The target is a bacterial protein containing an IS200-like transposase domain. The site considered here spans helices, strands and a connecting loop, and mixes hydrophobic side chains with charged ones. The binder is an antibody Fv, and residues are numbered sequentially along each chain, not by an antibody convention.

Target sequence: MNKNFATNRRSIRLPGFDYSEYGYYFVTICTYNREPLFGEIINGKIKLNDAGRIVFDEWNNTANIRKNVELDIFTVMPNHFHAIIKINRPVGANTPNEDRAYINTPNEDRAYINTPNEDRAYINTPLQSPKNNLGAIIRGFKSATTTKINLLLNSPGVPVWQRNYYEHIVREEDELNNIRQYILENPHSWVRDENNPKNF

Starting design: VH: QVQLVQSGSELKKPGASVKVSCKASGYLYENDNMNWVRQAPGQGLEWMGWIDLVDDKPTYAQGFTGRFVFSLDTSVSTAYLQISSLKAEDTAVYYCARAGSVLSKEPTGGFTMDVWGQGTTVTVSS VL: DIQMTQSPSTLSASVGDRVTITCRASQSISFNLAWYQQKPGKAPKLLIYKADSLASGVPSRFSGSGSGTEFTLTISSLQPDDFATYYCQQTYSTIRTFGQGTKLEIK

All structures and outcomes below are computational predictions, and none has been measured.

The first design changes heavy-chain K to Q at position 57, a CDR-H2 residue that only grazes the target's R53. With this mutation, predicted binding gets much worse, and no reliable pose emerges. So slight a contact does not explain the loss, and the mutation is dropped.

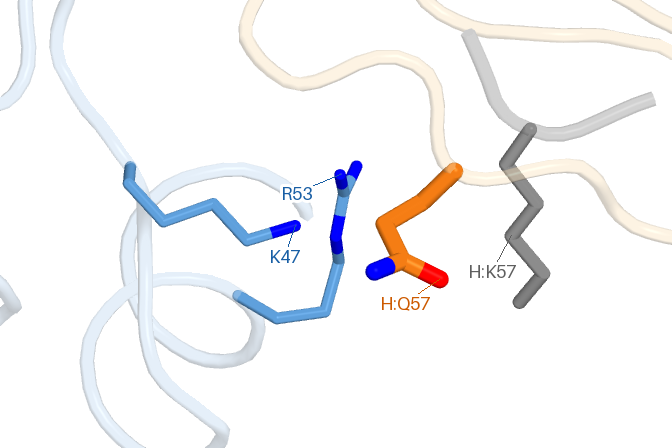
Heavy-chain K to Q at position 57 beside target K47 and R53, with the old side chain gray, the new one orange and target residues blue. Throughout, dashed lines are the polar contacts of just the one model drawn; the description keeps to bonds found in a majority of the models.

The second design changes light-chain F to L at position 31 and D to E at position 52. F31, in CDR-L1, lies against target residues N64 to K67, while D52, in CDR-L2, forms a salt bridge with K67. For this pair, the model expects binding to fall steeply, and it cannot place the binder with confidence. Either the missing ring or the longer acid could be responsible.

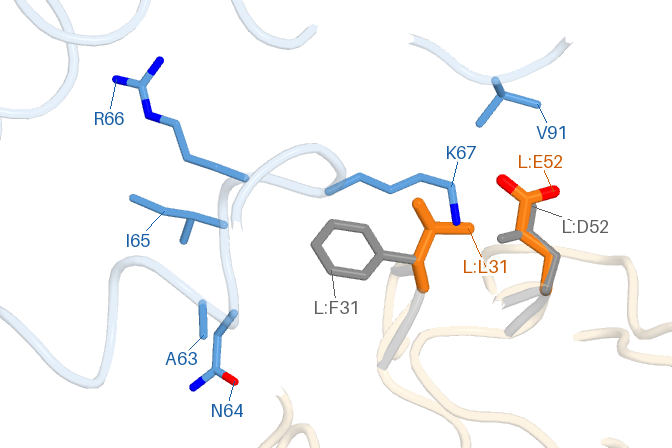
Light-chain F to L at position 31 and D to E at position 52, overlaid on the earlier pose near target N64 to K67.

Next, heavy-chain Y to R at position 29 accompanies F to L at position 111. Y29, in CDR-H1, rests on the target's I73 and L184, and F111, in CDR-H3, on N60 and A63. These mutations leave the predicted hold far looser than in the best design so far, with no dependable pose. Arginine is a poor chemical match for hydrophobic partners, but its effect cannot be separated from that of the leucine.

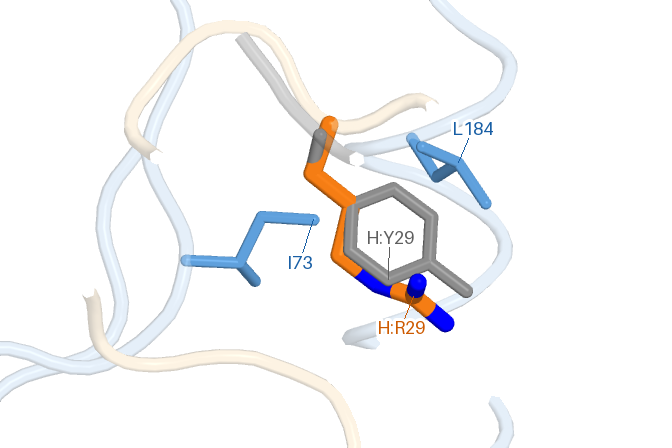
Heavy-chain Y to R at position 29, with target I73 and L184.

The fourth design combines light-chain F to P at position 31 with Y to Q at position 49. F31 covers the target's N64 to K67, and the framework residue Y49 both touches and hydrogen-bonds to E70. In predicted binding, the best design so far has a large advantage, and the variant's placement is uncertain. Two rings are lost at once, and proline may also distort CDR-L1.

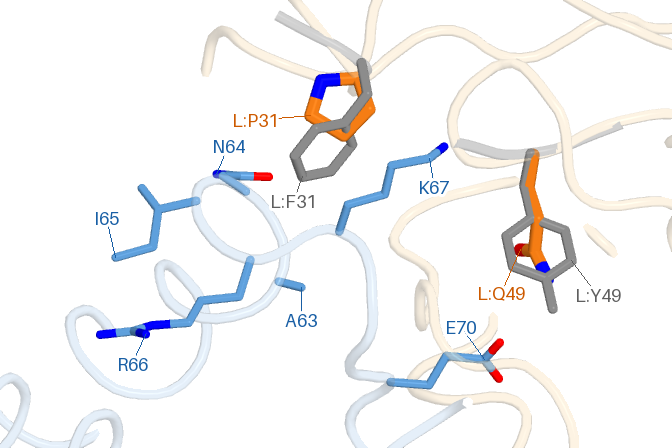
Light-chain F to P at position 31 and Y to Q at position 49, overlaid on the earlier pose near target N64 to K67 and E70.

Light-chain D to W at position 52 replaces the acid paired with the target's K67. Here predicted binding gets much worse, and the model settles on no pose. Lost charge pairing is a plausible cause, although the earlier design with glutamate leaves open that size also matters.

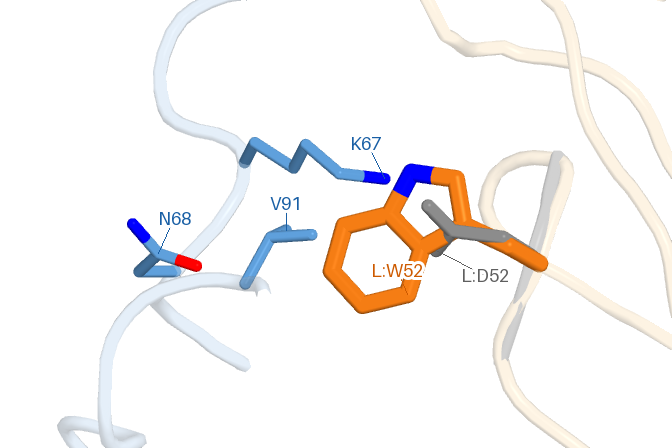
Light-chain D to W at position 52, overlaid on the earlier pose near target K67, N68 and V91.

The sixth design makes heavy-chain N to D at position 31 and light-chain Y to G at position 92. N31, in CDR-H1, contacts the target's F56 and F74 and hydrogen-bonds to the backbone of D72, whereas Y92, in CDR-L3, just brushes N64. The model expects binding to fall sharply and offers no trustworthy pose. Aspartate lacks the amide's hydrogen-bond donor and brings a charge near D72, though the glycine may also contribute.

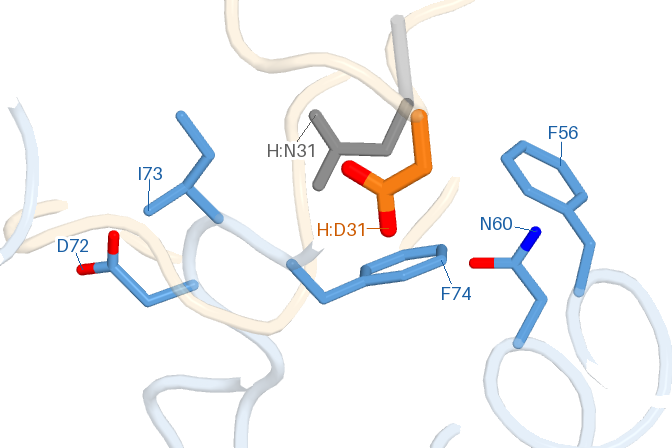
Heavy-chain N to D at position 31, overlaid on the earlier pose near target F56, D72 and F74.

Light-chain F to Y at position 31 adds a hydroxyl to the ring lying along the target's N64 to K67. It leaves the modelled hold far looser, again without a credible pose. Taken with the leucine and proline designs, this suggests a close fit to phenylalanine, although only tyrosine is tested alone. The starting design remains the best so far.

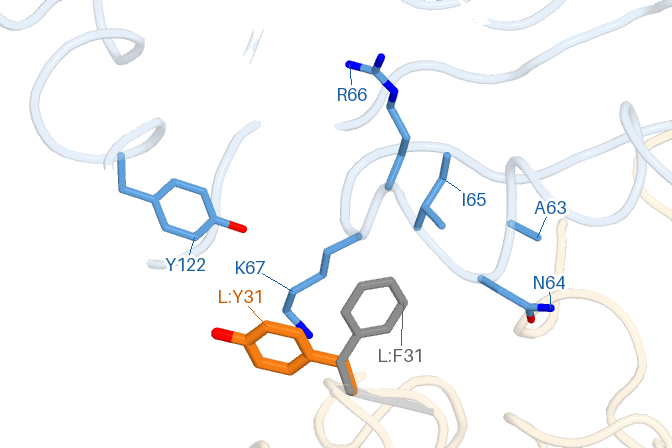
Light-chain F to Y at position 31, overlaid on the earlier pose near target A63 to K67.

The eighth design pairs heavy-chain N to Q at position 31 with light-chain S to Y at position 53. N31 touches the target's F56, F74 and D72 backbone, while S53, in CDR-L2, has no lasting contact. Against the best design so far, the advantage in predicted binding goes to the variant. Q31 keeps the old contacts, reaches I73 and adds a hydrogen bond to the F74 backbone. Y53 lies against K67, N88 and V91 and hydrogen-bonds to N68, although light-chain N32 loses its bond to the N64 backbone. Either larger side chain may account for the gain, and both are carried forward.

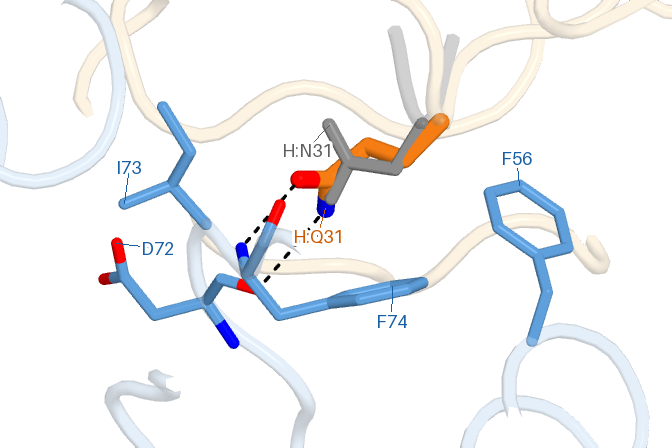
Heavy-chain N to Q at position 31, with target F56, D72, I73 and F74.

Heavy-chain G to L at position 109 and F to Y at position 111 both alter CDR-H3. G109 skims the target's L71, and F111 now rests on N60, A63 and N64. With these mutations, predicted binding gets worse. L109 merely skims E70, Y111 retains only N60, and light-chain contacts with N88 and V91 disappear, though the bond to N64 returns. The added bulk may seat the loop less well, and neither mutation is kept.

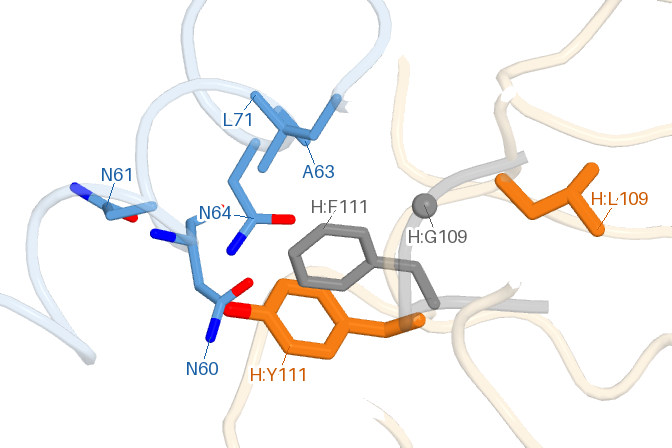
Heavy-chain G to L at position 109 and F to Y at position 111, with target N60, A63, N64 and L71.

Heavy-chain D to E at position 52 lengthens a CDR-H2 acid that forms a salt bridge with the target's R53. The model expects binding to rise. The bridge persists, while heavy-chain F111 loses touch with A63. The contacts show no clear gain, but the extra reach may ease the pairing with arginine. This becomes the best design so far.

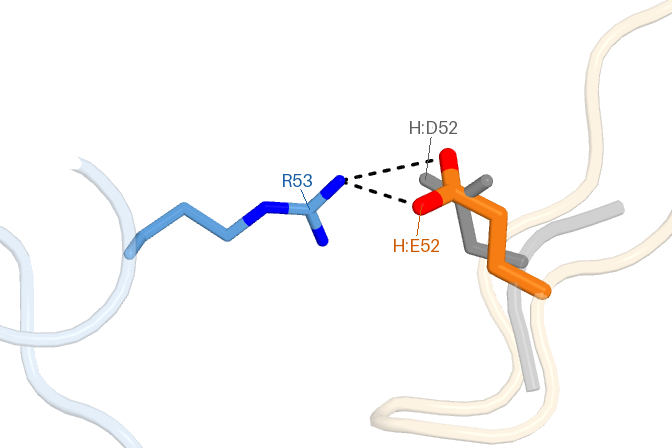
Heavy-chain D to E at position 52, with target R53.

Heavy-chain Q to M at position 31 replaces the amide that lies on the target's F56, I73 and F74 and bonds to the D72 and F74 backbone. The mutation leaves the predicted hold looser. Methionine preserves the packing but not the hydrogen bonds, and light-chain Y53 also loses contacts. As with aspartate, the inference is that this strand favors a neutral amide, so glutamine stays.

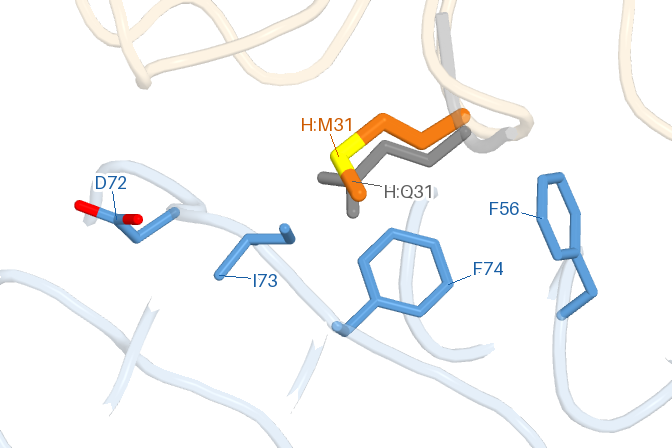
Heavy-chain Q to M at position 31, with target F56, D72, I73 and F74.

Heavy-chain Y to W at position 29 enlarges the ring resting on the target's I73 and L184. In modelled binding, the best design so far has the advantage. W29 makes no persistent contact, and light-chain contacts rearrange. Together with the arginine design, this suggests that the patch suits tyrosine's shape and does not simply reward size.

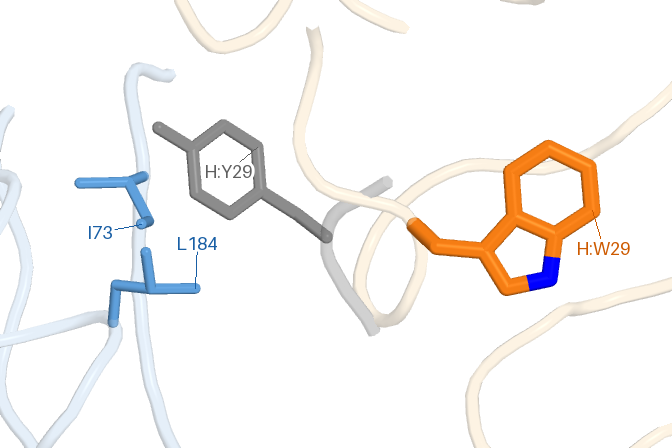
Heavy-chain Y to W at position 29, with target I73 and L184.

Heavy-chain E to M at position 52 substitutes a neutral side chain for the acid bridging to the target's R53. Predicted binding gets worse. M52 settles against F56, but this packing apparently cannot replace the salt bridge that both aspartate and glutamate provide. Glutamate is retained.

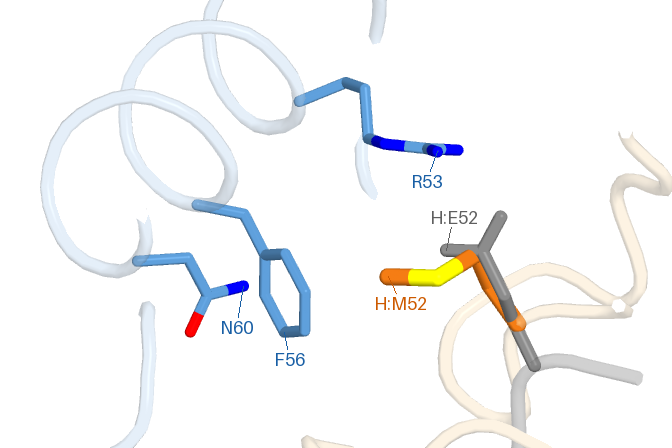
Heavy-chain E to M at position 52, with target R53, F56 and N60.

The next design joins heavy-chain A to S at position 99 with light-chain Y to R at position 53. A99, in CDR-H3, has no regular target contact, while Y53 now lies against K67, E70 and N88 and bonds to the K67 backbone. The model expects binding to fall a long way. The pose shifts, neither new residue engages the target, and heavy-chain contacts with I73 and K86 are lost. Losing the ring and placing a positive charge near K67 is a likely cause, though the serine is not tested separately.

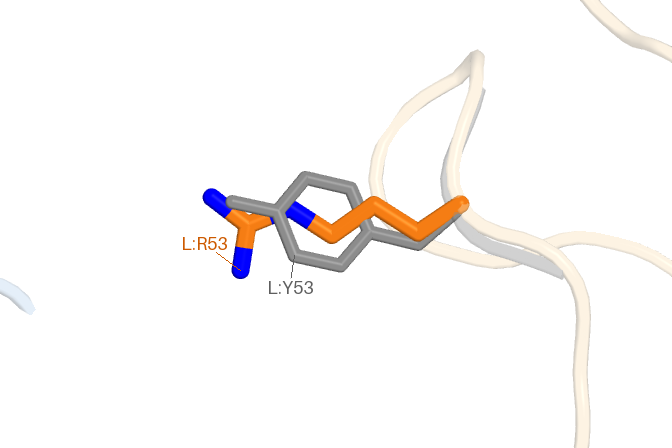
Light-chain Y to R at position 53, with the earlier binder overlaid on the new pose.

Heavy-chain V to I at position 54 and S to T at position 101 each add a methyl group. V54, in CDR-H2, sits on the target's L48 and F56, and S101, in CDR-H3, scarcely reaches D72. The pair leaves the predicted hold tighter. I54 keeps the same partners, while T101 fits against L71 and D72 and bonds to the D72 backbone. Heavy-chain K105 and light-chain Y53 gain hydrogen bonds to R180 and N88, respectively. Better filling of space may explain the gain, which cannot be assigned to either mutation, and both are carried forward.

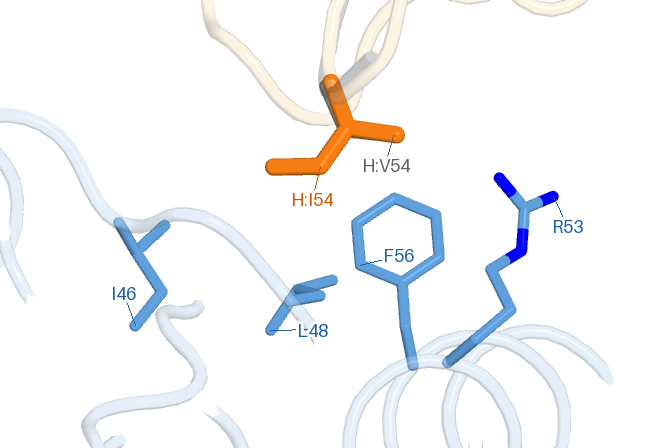
Heavy-chain V to I at position 54, with target I46, L48, R53 and F56.

Heavy-chain D to A at position 55 comes with light-chain Y to N at position 49. D55, in CDR-H2, forms another salt bridge with the target's R53, and Y49 touches and hydrogen-bonds to E70. In predicted binding, the best design so far has a wide advantage. Both shorter side chains hardly reach their partners, and the bond to R180 is lost. Giving up the bridge and the E70 contact together probably explains the decline.

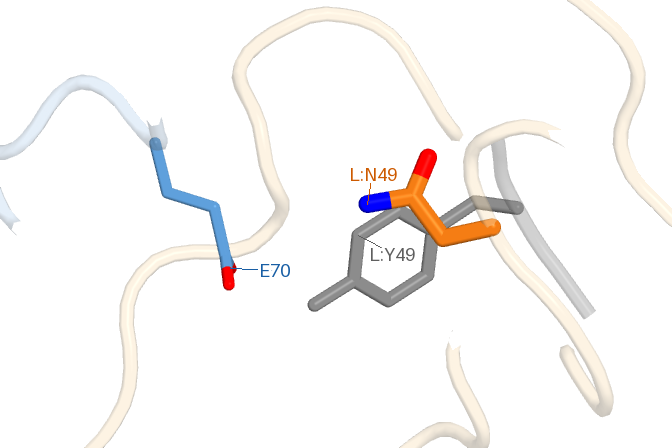
Light-chain Y to N at position 49, with target E70.

The best design overall is therefore the fifteenth, which has a confidently modelled interface and is predicted to bind far better than the start. It carries heavy-chain Q31, E52, I54 and T101 and light-chain Y53.

Final design: VH: QVQLVQSGSELKKPGASVKVSCKASGYLYEQDNMNWVRQAPGQGLEWMGWIELIDDKPTYAQGFTGRFVFSLDTSVSTAYLQISSLKAEDTAVYYCARAGTVLSKEPTGGFTMDVWGQGTTVTVSS VL: DIQMTQSPSTLSASVGDRVTITCRASQSISFNLAWYQQKPGKAPKLLIYKADYLASGVPSRFSGSGSGTEFTLTISSLQPDDFATYYCQQTYSTIRTFGQGTKLEIK

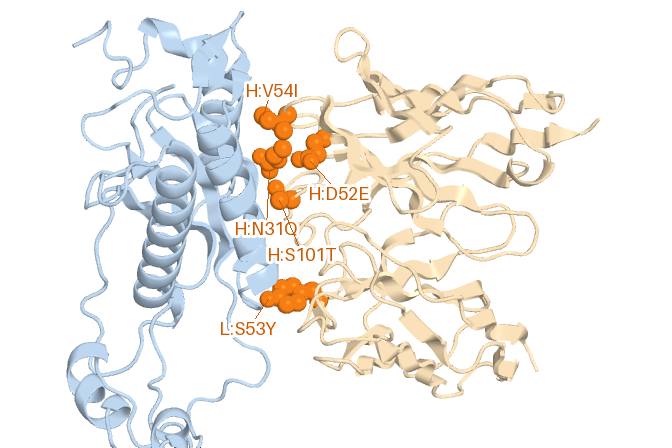
The final complex, with the target pale blue, the binder pale orange and side chains that differ from the start as orange spheres.

The predictions favor a binder that meets the target's R53 with acids, at heavy-chain positions 52 and 55, and its L71 to F74 strand with side chains that both pack and bond to the backbone, as heavy-chain Q31 and T101 do. Hydrophobic patches suit heavy-chain Y29 at I73 and L184 and a branched aliphatic residue at position 54 beside L48 and F56. The target's N64 to E70 stretch favors light-chain F31, Y49 and Y53, with D52 opposite K67, although several of these preferences rest on paired mutations. Heavy-chain K105 at E173, P107 at Y24 and light-chain K50 along the loop backbone also contribute contacts but are untested. The predictions argue against removing salt bridges, trading hydrogen bonds for packing alone, altering rings that already fit, including heavy-chain F111, and assuming that a lightly touching residue such as heavy-chain K57 is free to change.